Client: What chemical problem does this kinase pose for a minibinder?

Consultant: The site is rich in lysine and arginine, mixed with acidic, aromatic and aliphatic groups. A binder must pair charges and cover nonpolar surface without burying polar atoms unpartnered. Every structure and binding change here comes from a computational model, not from measurement.

Client: The target sequence is: MEEFQTGDLVKAHYKSGIYIGKVVEDRNRFYLVQVLAVDKHPMQGDLHNPGKTENVFFHQRKALSYLEKANIQKEAVHPFEGTEAPDYQTSLKKSVSKLRKKLERRETEFNESAKQQLDDLEKQYFG

The starting binder is: EIIEVDNKEKKEYREYAMDVLDDRGADYDYVKFLYLRGNYVYVRALFTDENEEGYYIYYAIPLN

In silico complex, binder last:
């Protein structure tokens, strides 16, 4: 497990997403990481109880916002192989496009529900 | 029956496992490749609970 200092650019994994960010603080078991770009958009939740008629929420998972700070476990923080983070908006667009392409590879109930969440997120991000 | 895997292959198997866990809707923080045994990829997935405490789930993921 590598150690990082305040100011280091890192690749940080958080709840099925991957971000490029800057270490702001060492918090013992965590780094506080400030998000600068999105490398991998988080996956949307899972299908619940197909026989139910209500409320089974397919969890929408929004990417962390530009400059948002998150407590990320040190094991999930890795070296970033670059000198500067990509543009956040460009990286977010690319990450959404990549996730959409993944979801379109197979026609499943899960993927259809995840695409619906991603459609809504695109309106929030870009609309 | 543990199969030796180089660093490039470890990355590929880790990414395969991530794709599988993504398809299950898991909100893992990190996936670590452990080993291949039989027709399975074994991985350890790191999660964070509501109390900001880390825990692991171990998966045996079929290669097919």
């Amino acid at each position: 497990m590598e150690e990082f200092q305040t100011g280091d650019l890192v690749k940080a994994h958080y709840k099925s997403g991957i971000y490029i960010g800057k270490v702001v603080e060492d918090r013992n078991r965590f780094y506080l990481v400030q998000v600068l770009a999105v490398d991998k958009h988080p996956m949307q939740g899972d299908l619940h109880n197909p026989g139910k008629t209500e409320n089974v929420f397919f969890h929408q998972r929004k990417a962390l916002s530009y400059l948002e700070k998150a407590n990320i476990q040190k094991e999930a923080v890795h070296p970033f192989e670059g000198t500067e983070a990509p543009d956040y908006q460009t990286s977010l667009k690319k990450s959404v496009s990549k996730l959409r392409k993944k979801l379109e590879r197979r026609e499943t109930e899960f993927n259809e529900s995840a695409k619906q969440q991603l459609d809504d997120l695109e309106k929030q991000y870009f609309g | 029956e543990i199969i030796e895997v180089d660093n490039k292959e470890k990355k590929e198997y880790r990414e395969y496992a991530m794709d599988v866990l993504d398809d299950r809707g898991a909100d893992y923080d990190y996936v670590k490749f452990l080993y291949l045994r039989g027709n399975y990829v074994y991985v350890r997935a790191l999660f964070t609970d509501e109390n900001e405490e880390g825990y692991y789930i171990y998966y045996a993921i079929p290669l097919n």

What about the binder mutations p.Asp19Gln + p.Tyr30His + p.Glu52Gln?

Consultant: Asp19 forms a salt bridge with target Lys102, Tyr30 rests against target His13, Glu75, Ala76 and His78, and Glu52 hydrogen-bonds to target Asn71. The step is strongly disfavored by the calculation. No reliable pose emerges; lost charge or a smaller ring could be responsible.

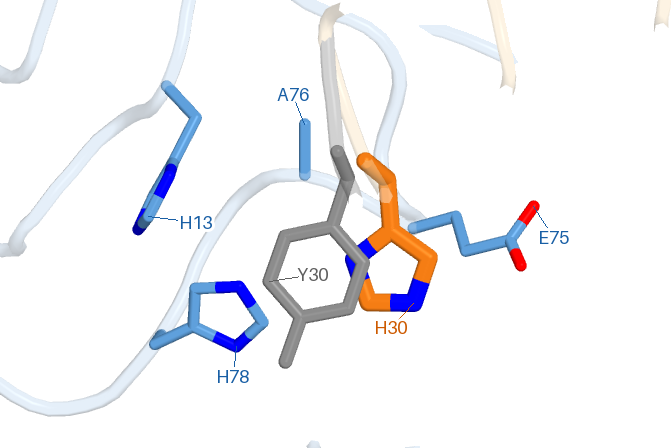
The p.Tyr30His site beside target His13, Glu75, Ala76 and His78, with the old side chain gray, the new one orange and target residues blue. In every panel, a dashed line is a polar contact in that particular model; some don't hold up in repeat predictions, and the text doesn't count them.

Client: And p.Leu46Asn + p.Phe47Glu?

Consultant: Leu46 lies against target Gln73 and Glu75, and Phe47's backbone hydrogen-bonds to that glutamine. Predicted binding is reduced. Asn46 only grazes target Gln73, Glu47 finds no lasting partner, and the binder shifts, losing loop bonds to target Lys15 and Arg61. Polar replacements may seat this strand poorly.

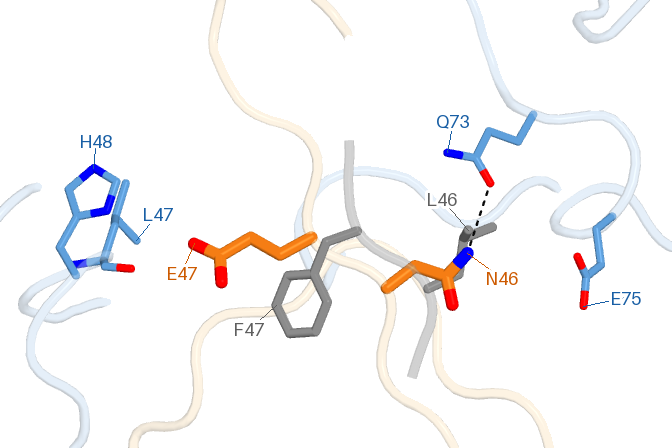
The p.Leu46Asn + p.Phe47Glu sites with target Gln73 and Glu75.

Client: What of p.Asp19Glu + p.Leu46Lys?

Consultant: These replace the partner of target Lys102 and the leucine against target Gln73 and Glu75. This is expected to be a much weaker binder, with no dependable pose. Glutamate keeps the charge, so its extra length or the loss of leucine may matter.

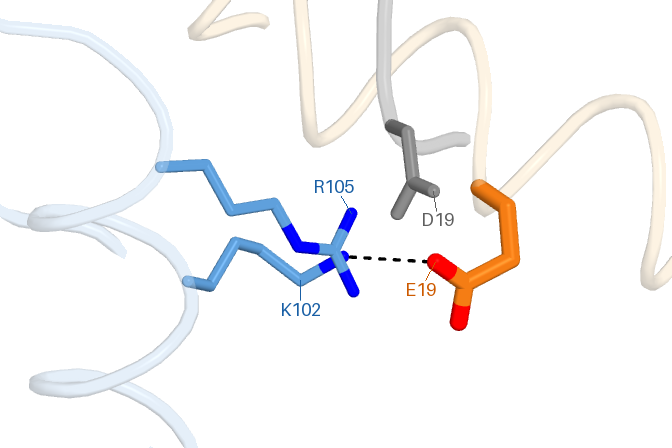
The p.Asp19Glu site with target Lys102 and Arg105.

Client: How about p.Gly54Pro + p.Ile57Lys?

Consultant: Gly54 brushes target Gln73, while Ile57 has no consistent target contact. The pair is predicted to improve binding and becomes the reference, the design to beat. Pro54 lightly touches target Arg29 and Gln73, and Lys57 stays unengaged. Binder Tyr30 gains a hydrogen bond to target His78, while binder Phe47 loses its backbone bond. Proline may stiffen the chain, but neither mutation is isolated.

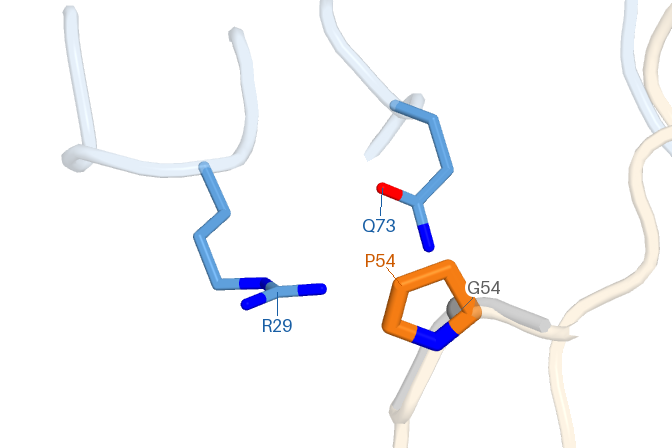
The p.Gly54Pro site with target Arg29 and Gln73.

Client: Then p.Asp27Pro + p.Tyr42His?

Consultant: Asp27, in a loop, leans on target Lys15; Tyr42 has no regular partner. Predicted binding is essentially unchanged, so the reference stays. Pro27 skims target Lys15, Ser16 and Arg61, and His42 remains unengaged. The carboxylate at 27 seems dispensable.

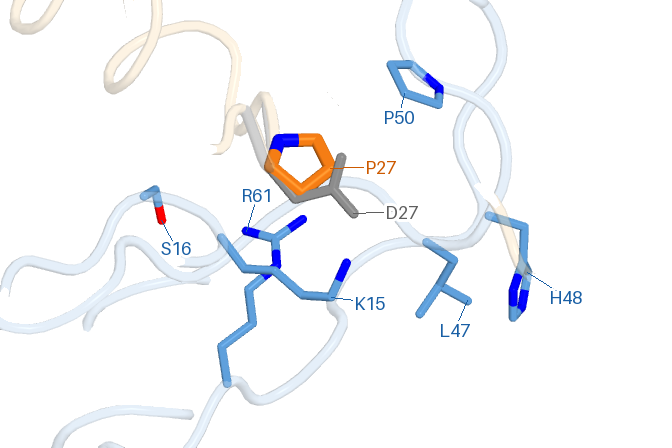
The p.Asp27Pro site with target Lys15, Ser16 and Arg61.

Client: What happens with p.Asp23Gln + p.Ala26Val?

Consultant: Asp23 forms salt bridges with target Lys102 and Arg106, and Ala26 grazes target Ser16 and Arg61. These mutations are predicted to impair binding severely. Gln23 hydrogen-bonds to target Arg106 and Asn111, Val26 loses touch, and binder Asp19 and Gly25 give up bonds too. A neutral amide probably cannot replace an acid between two cations, though valine may also disturb the loop.

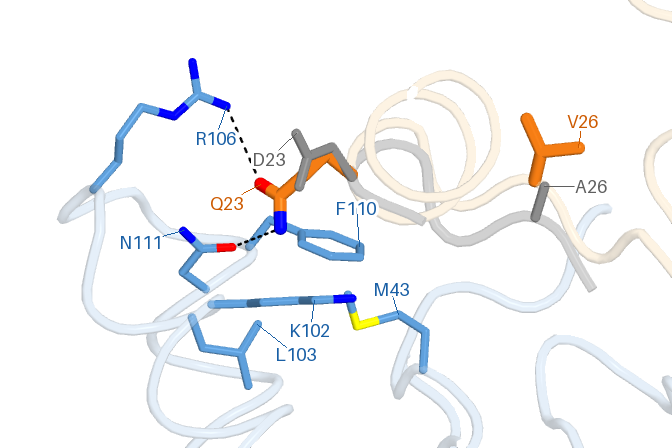
The p.Asp23Gln + p.Ala26Val sites with target Lys102, Arg106 and Asn111.

Client: And p.Tyr28Trp + p.Pro54Leu?

Consultant: Tyr28 pairs its backbone with those of target Lys15 and Ser16 and rests on the serine; Pro54 just reaches target Arg29 and Gln73. The calculation strongly disfavors this step and yields no convincing pose. Either larger side chain might crowd its site.

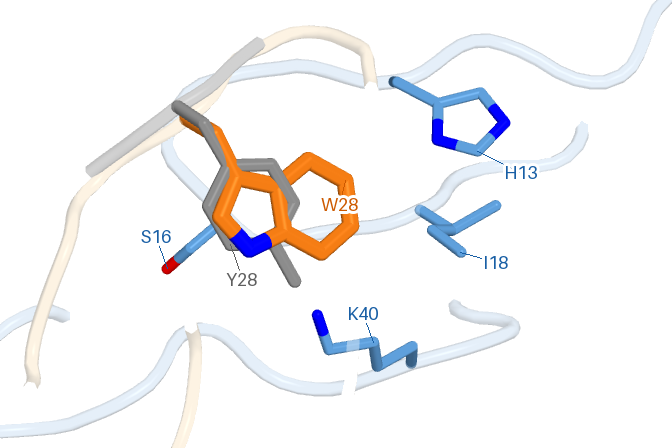
The p.Tyr28Trp site with target His13, Ser16, Ile18 and Lys40.

Client: What about p.Arg24Gln + p.Asp27Pro?

Consultant: Arg24 brushes target Phe110, and Asp27 sits against target Lys15. The combination is predicted to be harmless but no advance, and is not kept. Gln24 meets target Pro50 and Pro27 meets target Leu47, suggesting that neither original charge is essential.

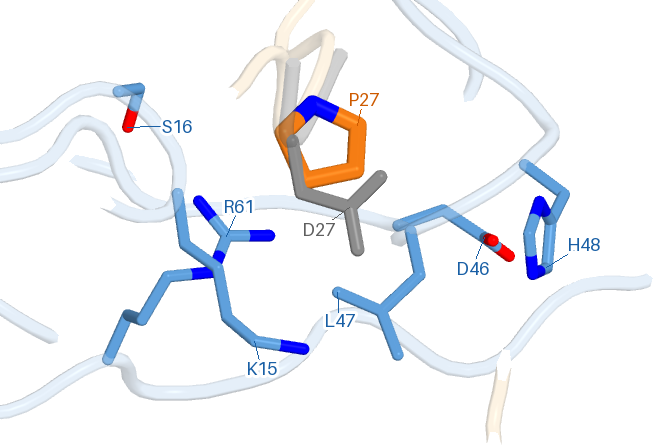
The p.Asp27Pro site with target Lys15, Leu47 and Arg61.

Client: And p.Val20Ala + p.Arg24Gln + p.Glu52Leu?

Consultant: Val20 makes no lasting target contact, Arg24 skims target Phe110, and Glu52 now only grazes target Phe30, Asn71 and Gln73. This is expected to be a stronger binder, and all three mutations enter the reference. Leu52 settles against target Phe30, while positions 20 and 24 gain nothing visible. Leucine plausibly suits an aromatic face better than a carboxylate does, although its contribution is not isolated.

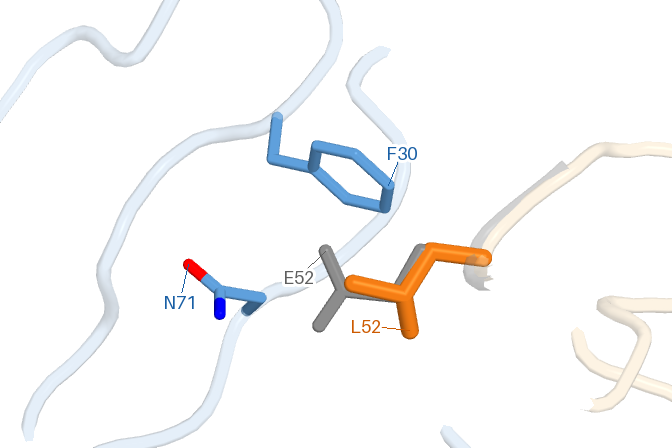
The p.Glu52Leu site with target Phe30 and Asn71.

Client: How does p.Asp27Pro + p.Tyr42His fare on this reference?

Consultant: Asp27 now contacts target Lys15 and Leu47; Tyr42 still has no partner. Predicted binding is about the same, and the reference holds. Pro27 lightly touches target Lys15, Ser16, Asp46 and Arg61, and His42 engages nothing, so little seems to be gained or lost.

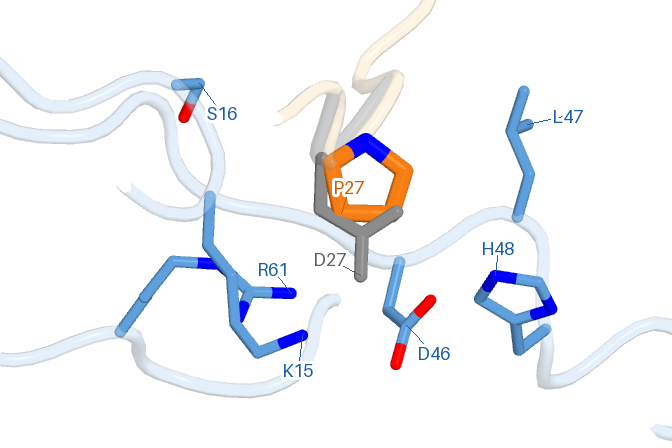
The p.Asp27Pro site with target Lys15, Ser16, Asp46 and Arg61.

Client: What of p.Ala26Met + p.Asp29Glu + p.Glu53Lys?

Consultant: Ala26 brushes target Ser16 and Arg61, Asp29 hydrogen-bonds to the backbone of target Lys15, and Glu53 forms a salt bridge with target Arg29. The step is predicted to be harmful. Met26 and Glu29 preserve those contacts, but Lys53 scarcely reaches the arginine. Turning attraction into repulsion is the likeliest cause.

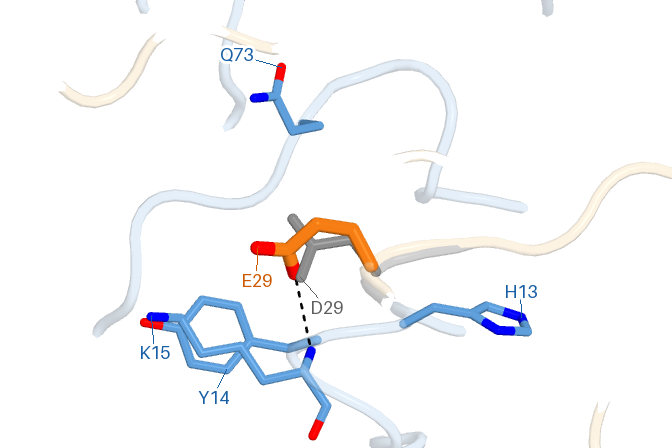
The p.Asp29Glu site with target His13, Tyr14, Lys15 and Gln73.

Client: Then p.Asn7Asp + p.Asp27Pro?

Consultant: Asn7 has no stable target contact, and Asp27 lies on target Lys15 and Leu47. Predicted binding is reduced. Pro27 keeps both neighbors and Asp7 gains none, so the contacts don't explain the drop.

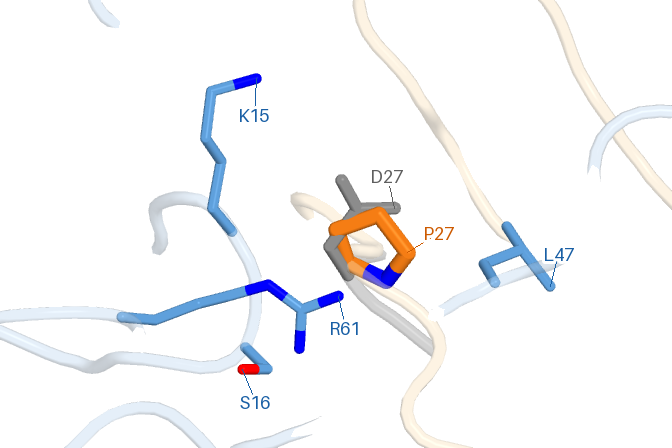
The p.Asp27Pro site with target Lys15 and Leu47.

Client: And p.Asp27Pro + p.Glu50Asp + p.Pro62Glu?

Consultant: Only Asp27 consistently touches the target, at Lys15 and Leu47. The calculation neither favors nor disfavors the set, which is not retained. Pro27 rests on target Lys15 and Arg61, perhaps an even trade, while Asp50 and Glu62 remain without partners.

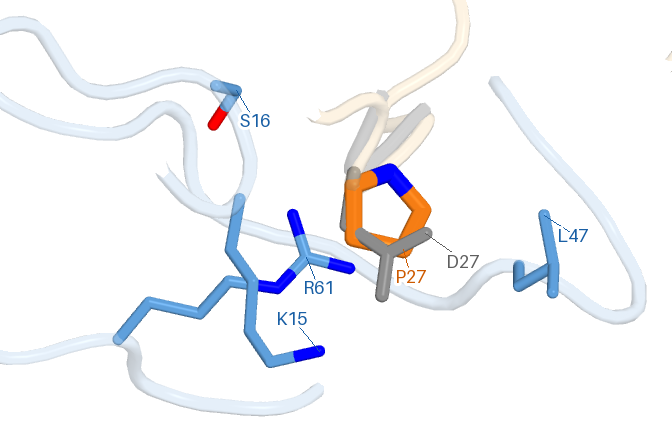
The p.Asp27Pro site with target Lys15, Leu47 and Arg61.

Client: How about p.Ile3Thr + p.Glu4Pro + p.Asp27Pro?

Consultant: Ile3 and Glu4 lack regular target contacts; Asp27 meets target Lys15 and Leu47. Predicted binding is practically unchanged, leaving the reference in place. Thr3 and Pro4 stay unengaged, and Pro27 makes only glancing contacts. A new backbone bond from binder Gln24 to target Leu47 may offset that loosening.

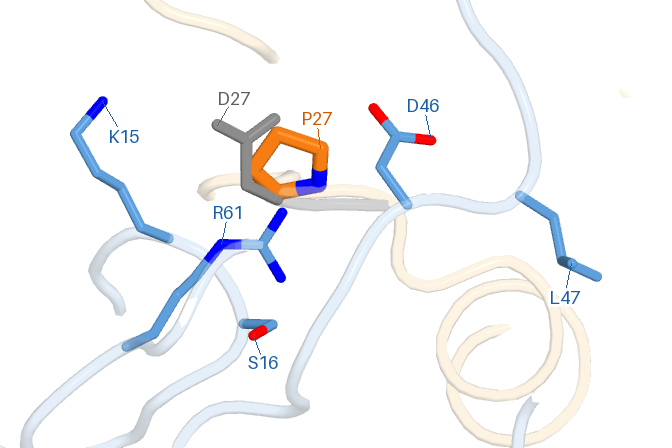
The p.Asp27Pro site with target Lys15, Ser16, Leu47 and Arg61.

Client: What happens with p.Leu52Gly + p.Pro54Gly?

Consultant: Leu52 covers target Phe30, and Pro54 now lies against target Arg29. This is expected to be a weaker binder. Gly52 hardly reaches target Phe30, and Gly54 only brushes target Gln73. Glycines remove packing surface and add flexibility, and both effects probably cost something.

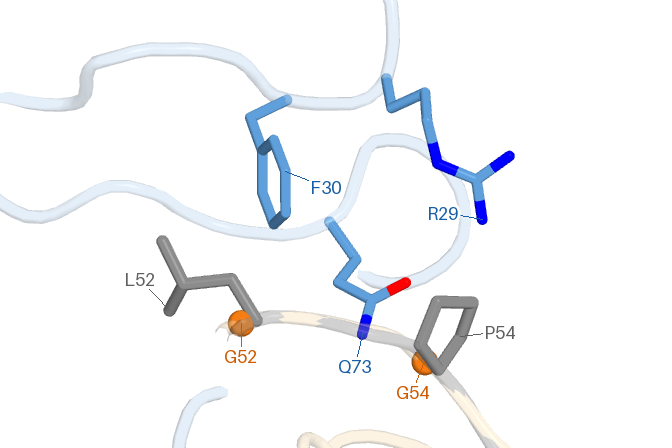
The p.Leu52Gly + p.Pro54Gly sites with target Arg29, Phe30 and Gln73.

Client: And p.Gly25Tyr + p.Asp27Trp?

Consultant: Gly25's backbone hydrogen-bonds to target Arg61, and Asp27 contacts target Lys15 and Leu47. The pair is predicted to impair binding greatly. Tyr25 reaches target Arg106, Phe110 and their neighbors, and Trp27 spreads along target Met43 to Leu47. However, the binder's helix loses contacts with target Lys40 and Met43 and a backbone bond to target Lys102. The bulky rings may lever it out of position.

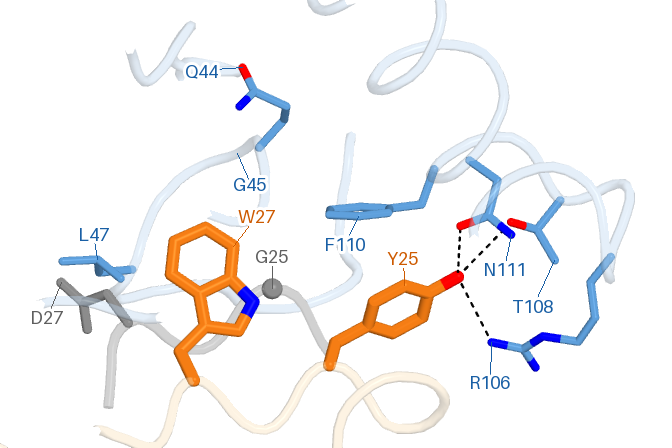
The p.Gly25Tyr + p.Asp27Trp sites with target Gln44, Leu47, Arg106 and Phe110.

Client: Which design is best overall?

Consultant: The one carrying p.Val20Ala + p.Arg24Gln + p.Glu52Leu + p.Gly54Pro + p.Ile57Lys. Its predicted binding is greatly improved over the start, with a confidently modelled interface: EIIEVDNKEKKEYREYAMDALDDQGADYDYVKFLYLRGNYVYVRALFTDENLEPYYKYYAIPLN

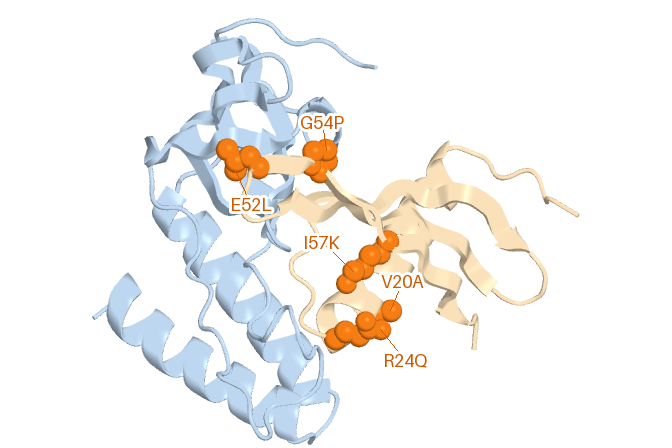
The whole final complex, with the target pale blue, the binder pale orange and side chains differing from the start as orange spheres.

Client: So what does this target want from a binder?

Consultant: The predictions favor an acidic helix face, with Asp19 and Asp23 meeting target Lys102, Arg105 and Arg106, and Asp22 beside Met18 at target Lys40. They favor a compact loop, with Gly25, Tyr28 and Asp29 bonding to target Arg61, Lys15 and Ser16; position 27 usually tolerates proline.

On the strands, the preferred design places Tyr30 against target His13 and His78, and Leu46 against target Gln73 and Glu75, with Arg44, Thr48 and Tyr56 supplying polar partners for those last two. Nonpolar Leu52 covers target Phe30, while acidic Glu53 and rigid Pro54 meet target Arg29.

Mutations always come in groups here, so single-position lessons are inferences. Still, the predictions argue against altering the helix aspartates, making position 46 polar, facing target Arg29 with a cation, stripping 52 and 54 to glycine, or filling the loop with large rings merely to add contacts.